Q: What surface of the target does this nanobody cover?

A: A patch of strand, loop and helix on large ribosomal subunit protein bL28 from Myxococcia. Nothing here is measured: structures and effects on binding are all computed.

Q: The target sequence is: MAKCQLTGKQRLVGNNVSHANNKTKRVQKANIQWKRLWVPEEEKFVRLQVSARAMRTVTRMGLYAFIKKNGLRYKDFGLVGPAN

The starting nanobody, our first lead, is: EVQLVESGGGLVQAGGFLRLSCELRGSTSSLNTAAWFRQAPGKEREFVAGMDDDTLYAEFVKGRFTISRDNAKSTVYLQMSSLKPEDTAIYFCARLKVLIVVGGPSAADYWGRGTQVTVSS

In silico complex, binder last:
Amino acid sequence: MAKCQLTGKQRLVGNNVSHANNKTKRVQKANIQWKRLWVPEEEKFVRLQVSARAMRTVTRMGLYAFIKKNGLRYKDFGLVGPAN
Amino acid sequence: EVQLVESGGGLVQAGGFLRLSCELRGSTSSLNTAAWFRQAPGKEREFVAGMDDDTLYAEFVKGRFTISRDNAKSTVYLQMSSLKPEDTAIYFCARLKVLIVVGGPSAADYWGRGTQVTVSS
Repeated sequence: MAKCQLTGKQRLVGNNVSHANNKTKRVQKANIQWKRLWVPEEEKFVRLQVSARAMRTVTRMGLYAFIKKNGLRYKDFGLVGPAN
Repeated sequence: EVQLVESGGGLVQAGGFLRLSCELRGSTSSLNTAAWFRQAPGKEREFVAGMDDDTLYAEFVKGRFTISRDNAKSTVYLQMSSLKPEDTAIYFCARLKVLIVVGGPSAADYWGRGTQVTVSS
């Protein structure tokens, strides 16, 4: 779908500011947000509620390594964890 | 030696207020990532509120508690309002390696001794 290409919208942008930017409202609402993450080692998604800083770290190293490095438990995330 | 020292707990009536404090002592480290947990009798320790650059609150807190900090004093606060009897618990301060709600207790590298909060009906 090529909506993006739509030109006119380029948004003057920043400027349809007055549309009271939905983003701003969403940011407020998202203070309770969960975030989904694909875990390749178990071929499933998990949901996390973490700070933005923590999420950047998880994204960088992957959830498996993150769990191991921080002494967390795989089962708390709905994961089985590495085989013996 | 690193110590986390909580204070501010006590007995209050439902609807009341308390301000908990947690001071990091005995270390040049800062409270980079800190959180409050609570544990009621017969229950597991559960996340209440925490902060790094962001703040996170457990769903049950929404609107009633506010976490803040004073970096110059290496102190984190939990301002509690509209307290309910079900908020009765020992409240623990922790320094965390990462700010995460689920599995949070395992993220702690230091715990305080806890401060009792009792809310009477």

Numbering is sequential along each chain, and mutations are always the binder's. Is T33→K with V101→I beneficial, detrimental or neutral?

A: Detrimental, by prediction. In CDR1, T33 only grazes target R53, and lysine puts a positive charge beside that arginine. In CDR3, I101 keeps valine's backbone hydrogen bond and packing with target Q49. Repulsion is plausible, but neither mutation is isolated.

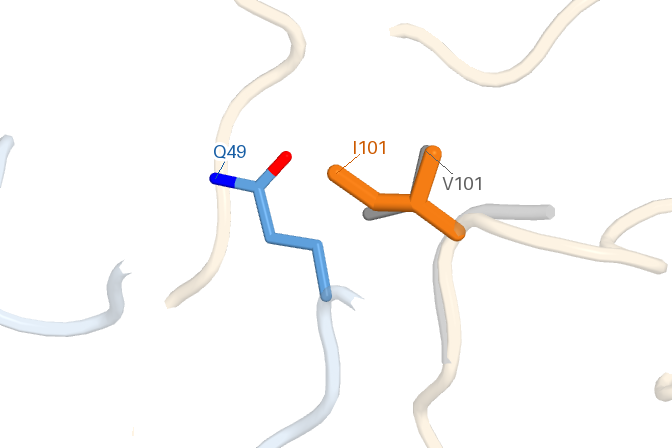
V101→I beside target Q49, with the old side chain gray, the new orange and the target blue. In every panel, a dashed line is a polar contact in that particular model; a bond that most other predictions lack is treated as absent in the text.

Q: Should L56→T be considered a downgrade from the current lead?

A: Yes, a large predicted downgrade. L56 in CDR2 rests against target V50, and with threonine no reliable binding arrangement emerges. A smaller, more polar side chain probably covers that valine poorly.

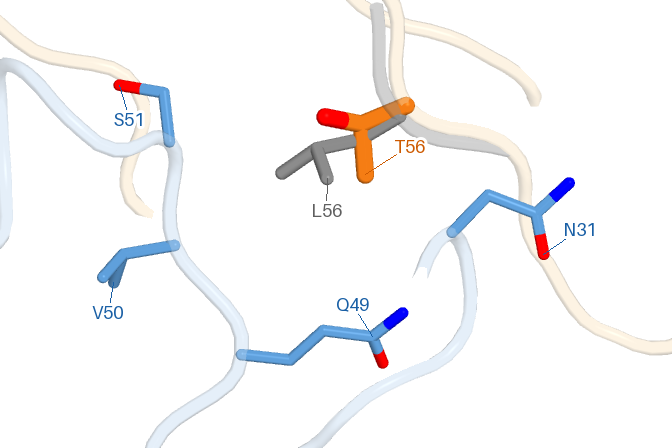
L56→T overlaid on the earlier pose, near target Q49, V50 and S51.

Q: Is the interaction likely to be reinforced by D53→W with L56→F?

A: No, it is predicted to be severely undermined, with no dependable placement. These CDR2 mutations remove the salt bridge from D53 to target R53 and put a bulky ring where leucine meets target V50. Either could be responsible.

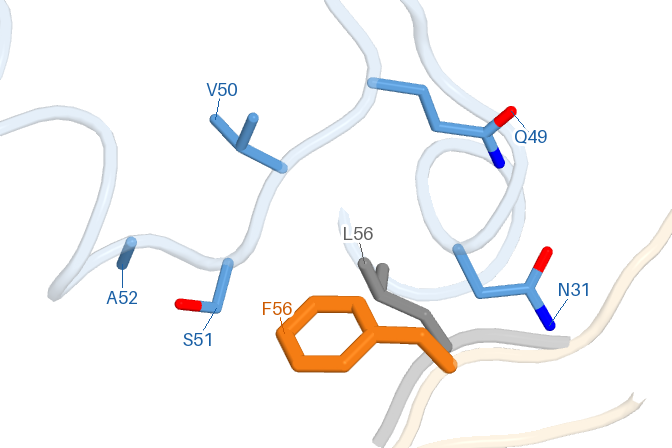
L56→F overlaid on the earlier pose, near target Q49, V50 and S51.

Q: Would the D54→L variant bind less well?

A: Yes, far less well in the model, which cannot settle on a pose. D54 in CDR2 lies against target S51 and hydrogen-bonds to the backbone of target A52. Leucine's side chain cannot make that bond, which may explain the loss.

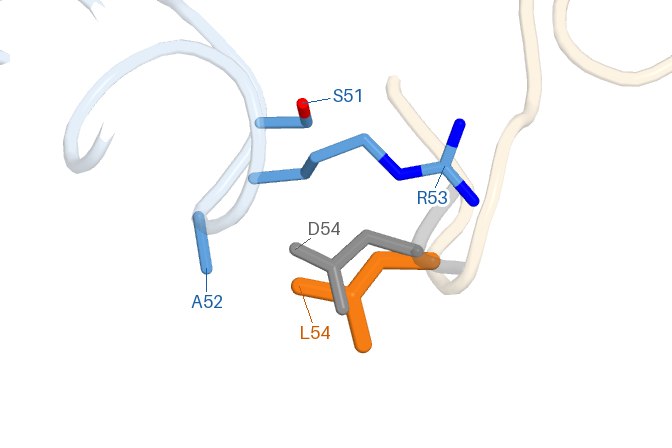
D54→L overlaid on the earlier pose, near target S51, A52 and R53.

Q: If we swap in L56→I and V98→F, does the binder hold on any differently?

A: Yes, it is predicted to hold better, and this becomes the current lead. I56 touches target Q49 as well as V50. In CDR3, F98 keeps valine's contacts with target F66 and N70 and reaches T57. The binder shifts: V102 gains target F77, while D52 loses its packing with target R53 and K97 leaves target N70. Broader nonpolar packing may outweigh those losses, though neither mutation can be credited alone.

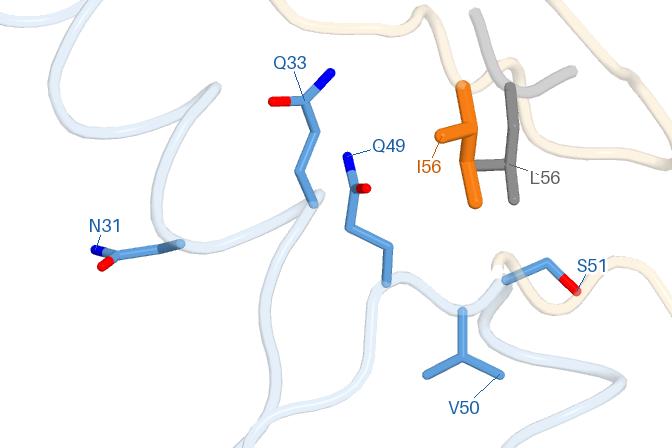
L56→I near target Q33, Q49 and V50.

Q: Which label fits D54→F: beneficial, detrimental or neutral?

A: Strongly detrimental, as computed, with no trustworthy pose. Like leucine, phenylalanine cannot replace aspartate's hydrogen bond to the target A52 backbone, suggesting that hydrophobic bulk is no substitute here.

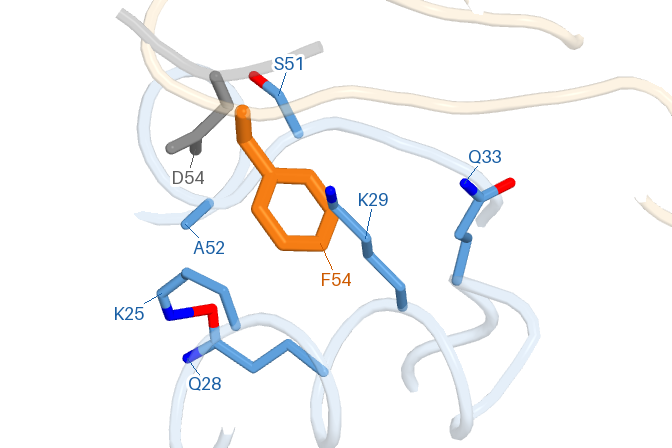
D54→F near target Q33, S51 and A52.

Q: Is I100→W a downgrade?

A: Yes, a steep one in the prediction. I100 in CDR3 nestles among target V50, F66 and F77. Tryptophan leaves the binder without a convincing placement, perhaps because its rings are too large for that hydrophobic cluster.

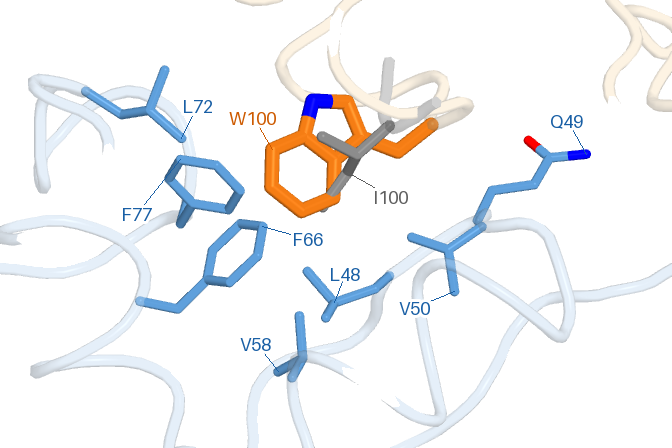
I100→W among target V50, F66 and F77.

Q: Are T55→I and A107→L likely to reinforce the interaction?

A: Yes, reinforcement is predicted, and both join the current lead. In CDR3, A107 only brushes target L72, whereas the longer leucine lies against both L72 and N70. In CDR2, position 55 goes from no stable contact to grazing target Q33, which binder D54 also meets as the pose shifts. The leucine's packing is an appealing explanation, but the mutations arrive together.

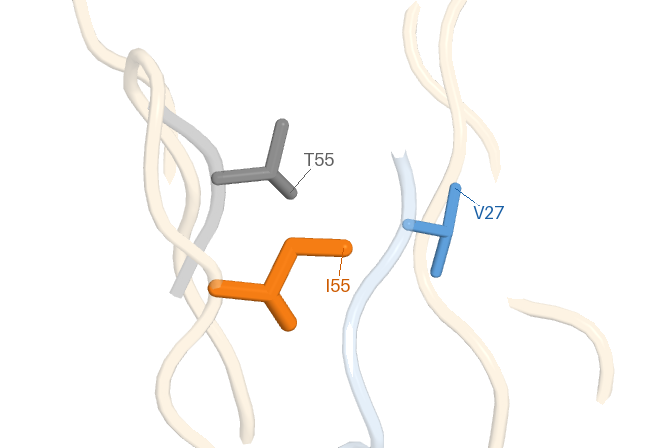
T55→I near target V27.

Q: Would S106→R bind less well than the current lead?

A: No, it is expected to bind better, and it is carried forward. S106 in CDR3 hardly reaches target L72. Arginine extends along target L72 and R73 and hydrogen-bonds to the G71 backbone. Those gains apparently outweigh having two positive charges close together.

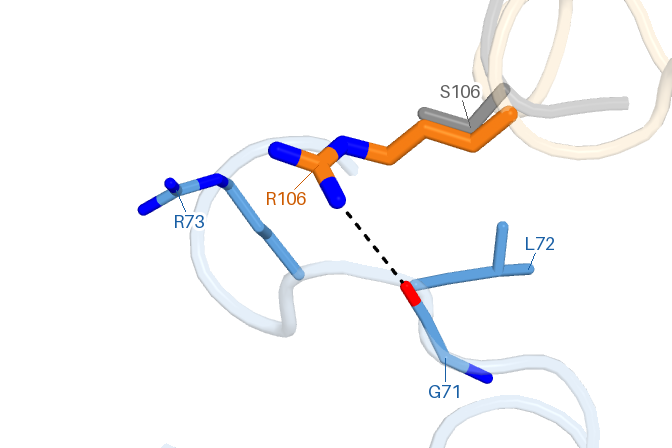
S106→R beside target G71, L72 and R73.

Q: With I56→L and R106→G, does the binder's hold change?

A: Yes, it loses much of its predicted hold. L56 retains contact with target Q33, Q49 and V50, but glycine gives up target G71 and R73 and scarcely meets L72. Binder I55 loses a backbone hydrogen bond to target Q33, while binder Y57 gains one to target Q49. Removing arginine seems the likelier cause, though it is not isolated.

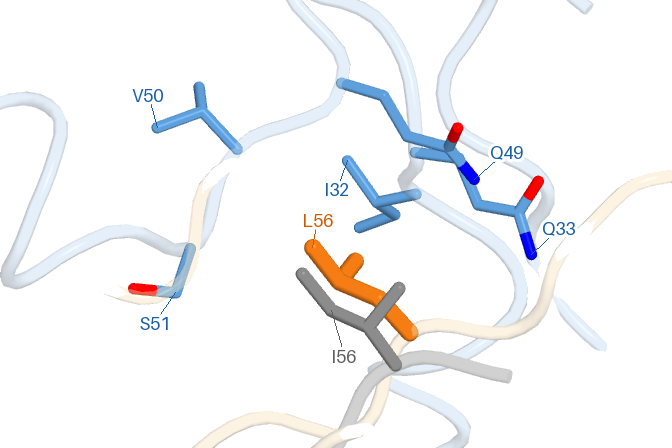
I56→L near target Q33, Q49 and V50.

Q: How would you label D54→P with I100→L?

A: Highly detrimental in the model, with no credible pose. Proline removes the side chain that bonds to target A52 and constrains the loop, while leucine changes the branching that fits against target V50, A54 and F66. Their effects cannot be separated.

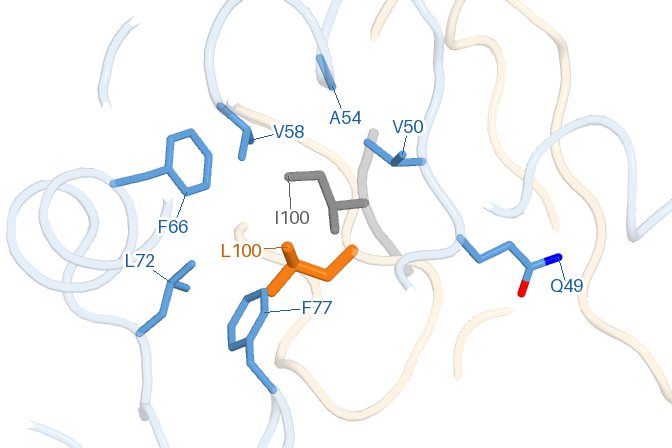
I100→L overlaid on the earlier pose, near target V50, A54 and F66.

Q: Should V102→P count as a downgrade?

A: No, it is essentially a lateral move by prediction, so the current lead stays. Proline, also small and nonpolar, preserves this CDR3 position's contacts with target D76 and F77. Binder I100 trades target A54 for F77.

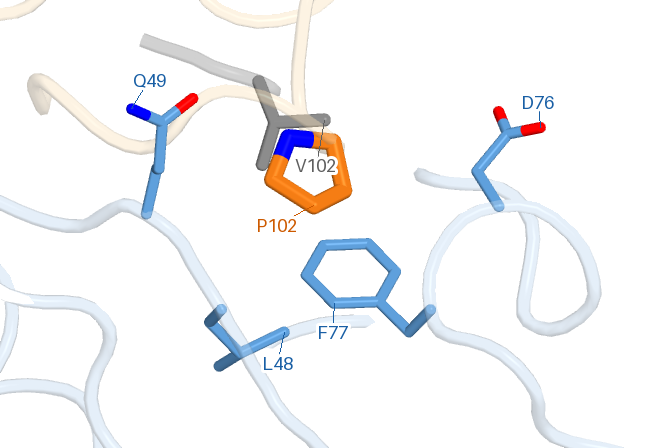
V102→P beside target D76 and F77.

Q: Is T28→I with G104→A likely to strengthen the interaction?

A: No, it is predicted to stay as is, and neither is kept. Position 28 in CDR1 and position 104 in CDR3 make no lasting target contact before or after.

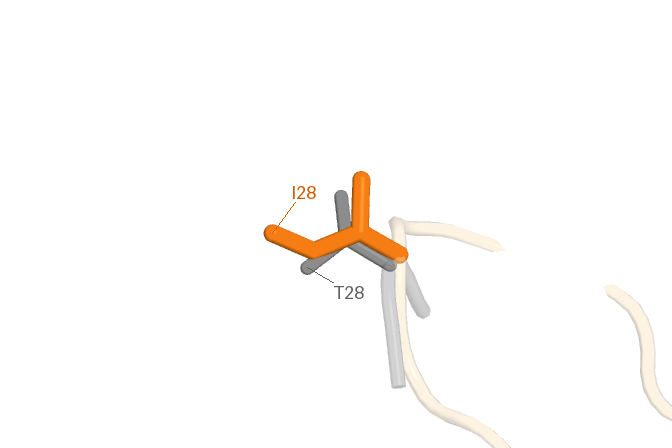
T28→I, with no target residue close enough to draw.

Q: Would D52→N with I100→L bind less well?

A: Yes, much less well, as modelled. In CDR2, N52 still touches target R53 but lacks aspartate's hydrogen bond to target S51. L100 keeps target V50 but exchanges A54 and F66 for F77. The binder shifts, and I55 loses its bond to target Q33. Both polar and nonpolar fit may suffer.

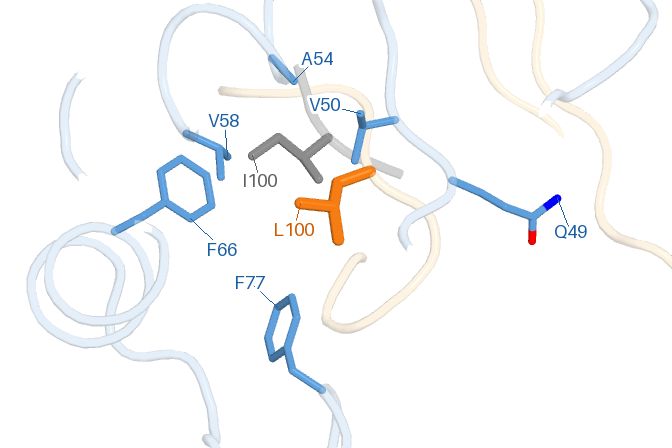
I100→L among target V50, A54, F66 and F77.

Q: If we swap in T28→I alone, is the hold any different?

A: Not really; the predicted hold is about the same, and the current lead stands. Neither side chain steadily engages the target.

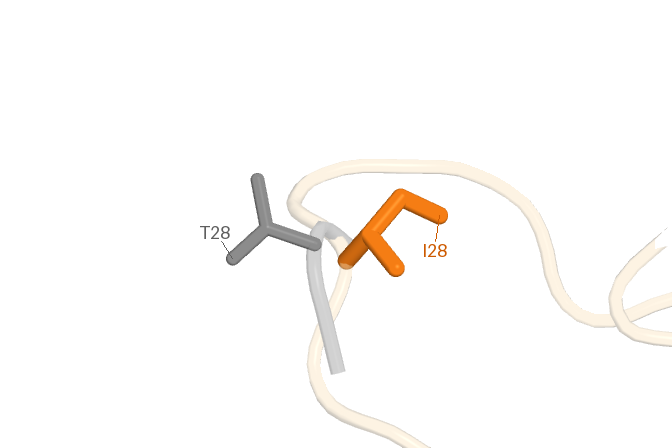
T28→I, with no target residue within drawing range.

Q: Is D52→Q with F98→Q beneficial, detrimental or neutral?

A: Very detrimental, by prediction, with no reliable placement. Q52 lengthens and neutralizes the side chain that bonds to target S51, and Q98 replaces the ring lying against target A54, T57 and F66 with a polar amide. Either might disrupt the fit.

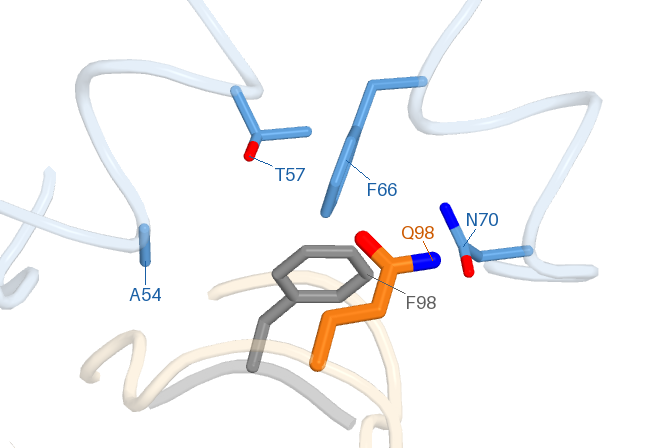
F98→Q overlaid on the earlier pose, near target A54, T57 and F66.

Q: Is D52→Q with V101→T a step down?

A: Yes, a large predicted step down. Q52 still bonds to target S51, and T101 keeps its backbone pairing with target Q49 while adding another hydrogen bond there. But the pose moves, breaking the salt bridge from D53 to target R53 and the bond from I55 to target Q33. Those indirect losses may outweigh the local gain.

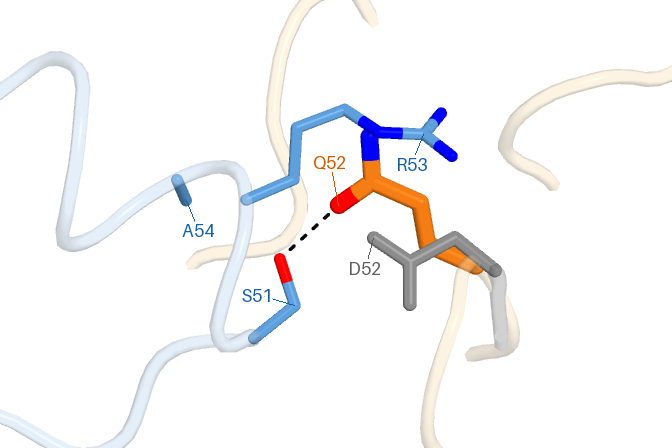
D52→Q near target S51, R53 and A54, with the old binder overlaid on the new pose.

Q: Are I55→L and V101→H likely to reinforce binding?

A: No, they are predicted to undermine it. L55 trades a backbone bond to target Q33 for one to I32 and touches target K29, while H101 keeps valine's contacts with target Q49. Binder D54 and I56 gain target I32, but I56 loses target Q33 and I100 loses target A54. These mixed changes give no clear explanation.

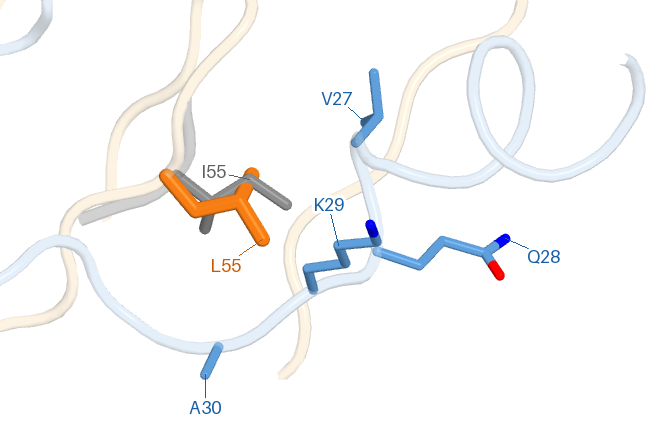
I55→L near target V27, Q28 and K29, with the old binder overlaid on the new pose.

Q: Would R106→W bind less well?

A: Yes, weaker binding is expected. Tryptophan makes no sustained contact where arginine engages target G71, L72 and R73, and binder V102 loses target D76. Arginine's flexible reach and polar tip seem to matter more than size.

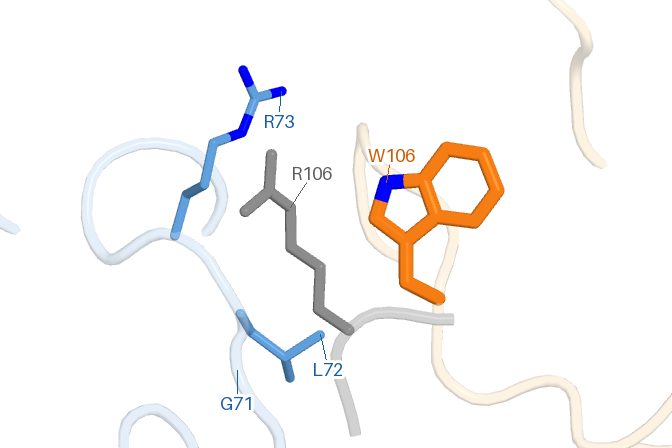
R106→W near target G71, L72 and R73.

Q: Which design comes out best overall?

A: The one carrying T55→I, L56→I, V98→F, S106→R and A107→L, with a confidently modelled interface and far better predicted binding than the start.

Its sequence is: EVQLVESGGGLVQAGGFLRLSCELRGSTSSLNTAAWFRQAPGKEREFVAGMDDDIIYAEFVKGRFTISRDNAKSTVYLQMSSLKPEDTAIYFCARLKFLIVVGGPRLADYWGRGTQVTVSS

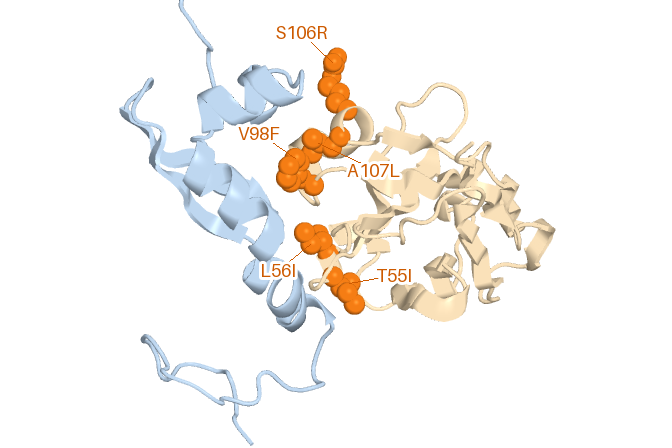
The whole final complex, with the target pale blue, the binder pale orange and side chains that differ from the start as orange spheres.

Q: What does this target want from a binder?

A: In CDR2, the predictions favor three aspartates: D52 bonding to target S51, D53 pairing with target R53, and D54 bonding to the target A52 backbone. Beside them, they favor an aliphatic residue at 56 covering target V50.

In CDR3, the backbones of L99 and V101 pair with target S51 and Q49. The favored side chains are an aromatic at 98 and isoleucine at 100 around target F66, a small nonpolar residue at 102, and arginine at 106 with leucine at 107 around target L72.

The predictions argue against bulky hydrophobic residues at 54, threonine at 56, and tryptophan at 100 or 106. On the less direct evidence of paired mutations, they also discourage lysine at 33, glycine at 106, and replacing D52, D53 or I100.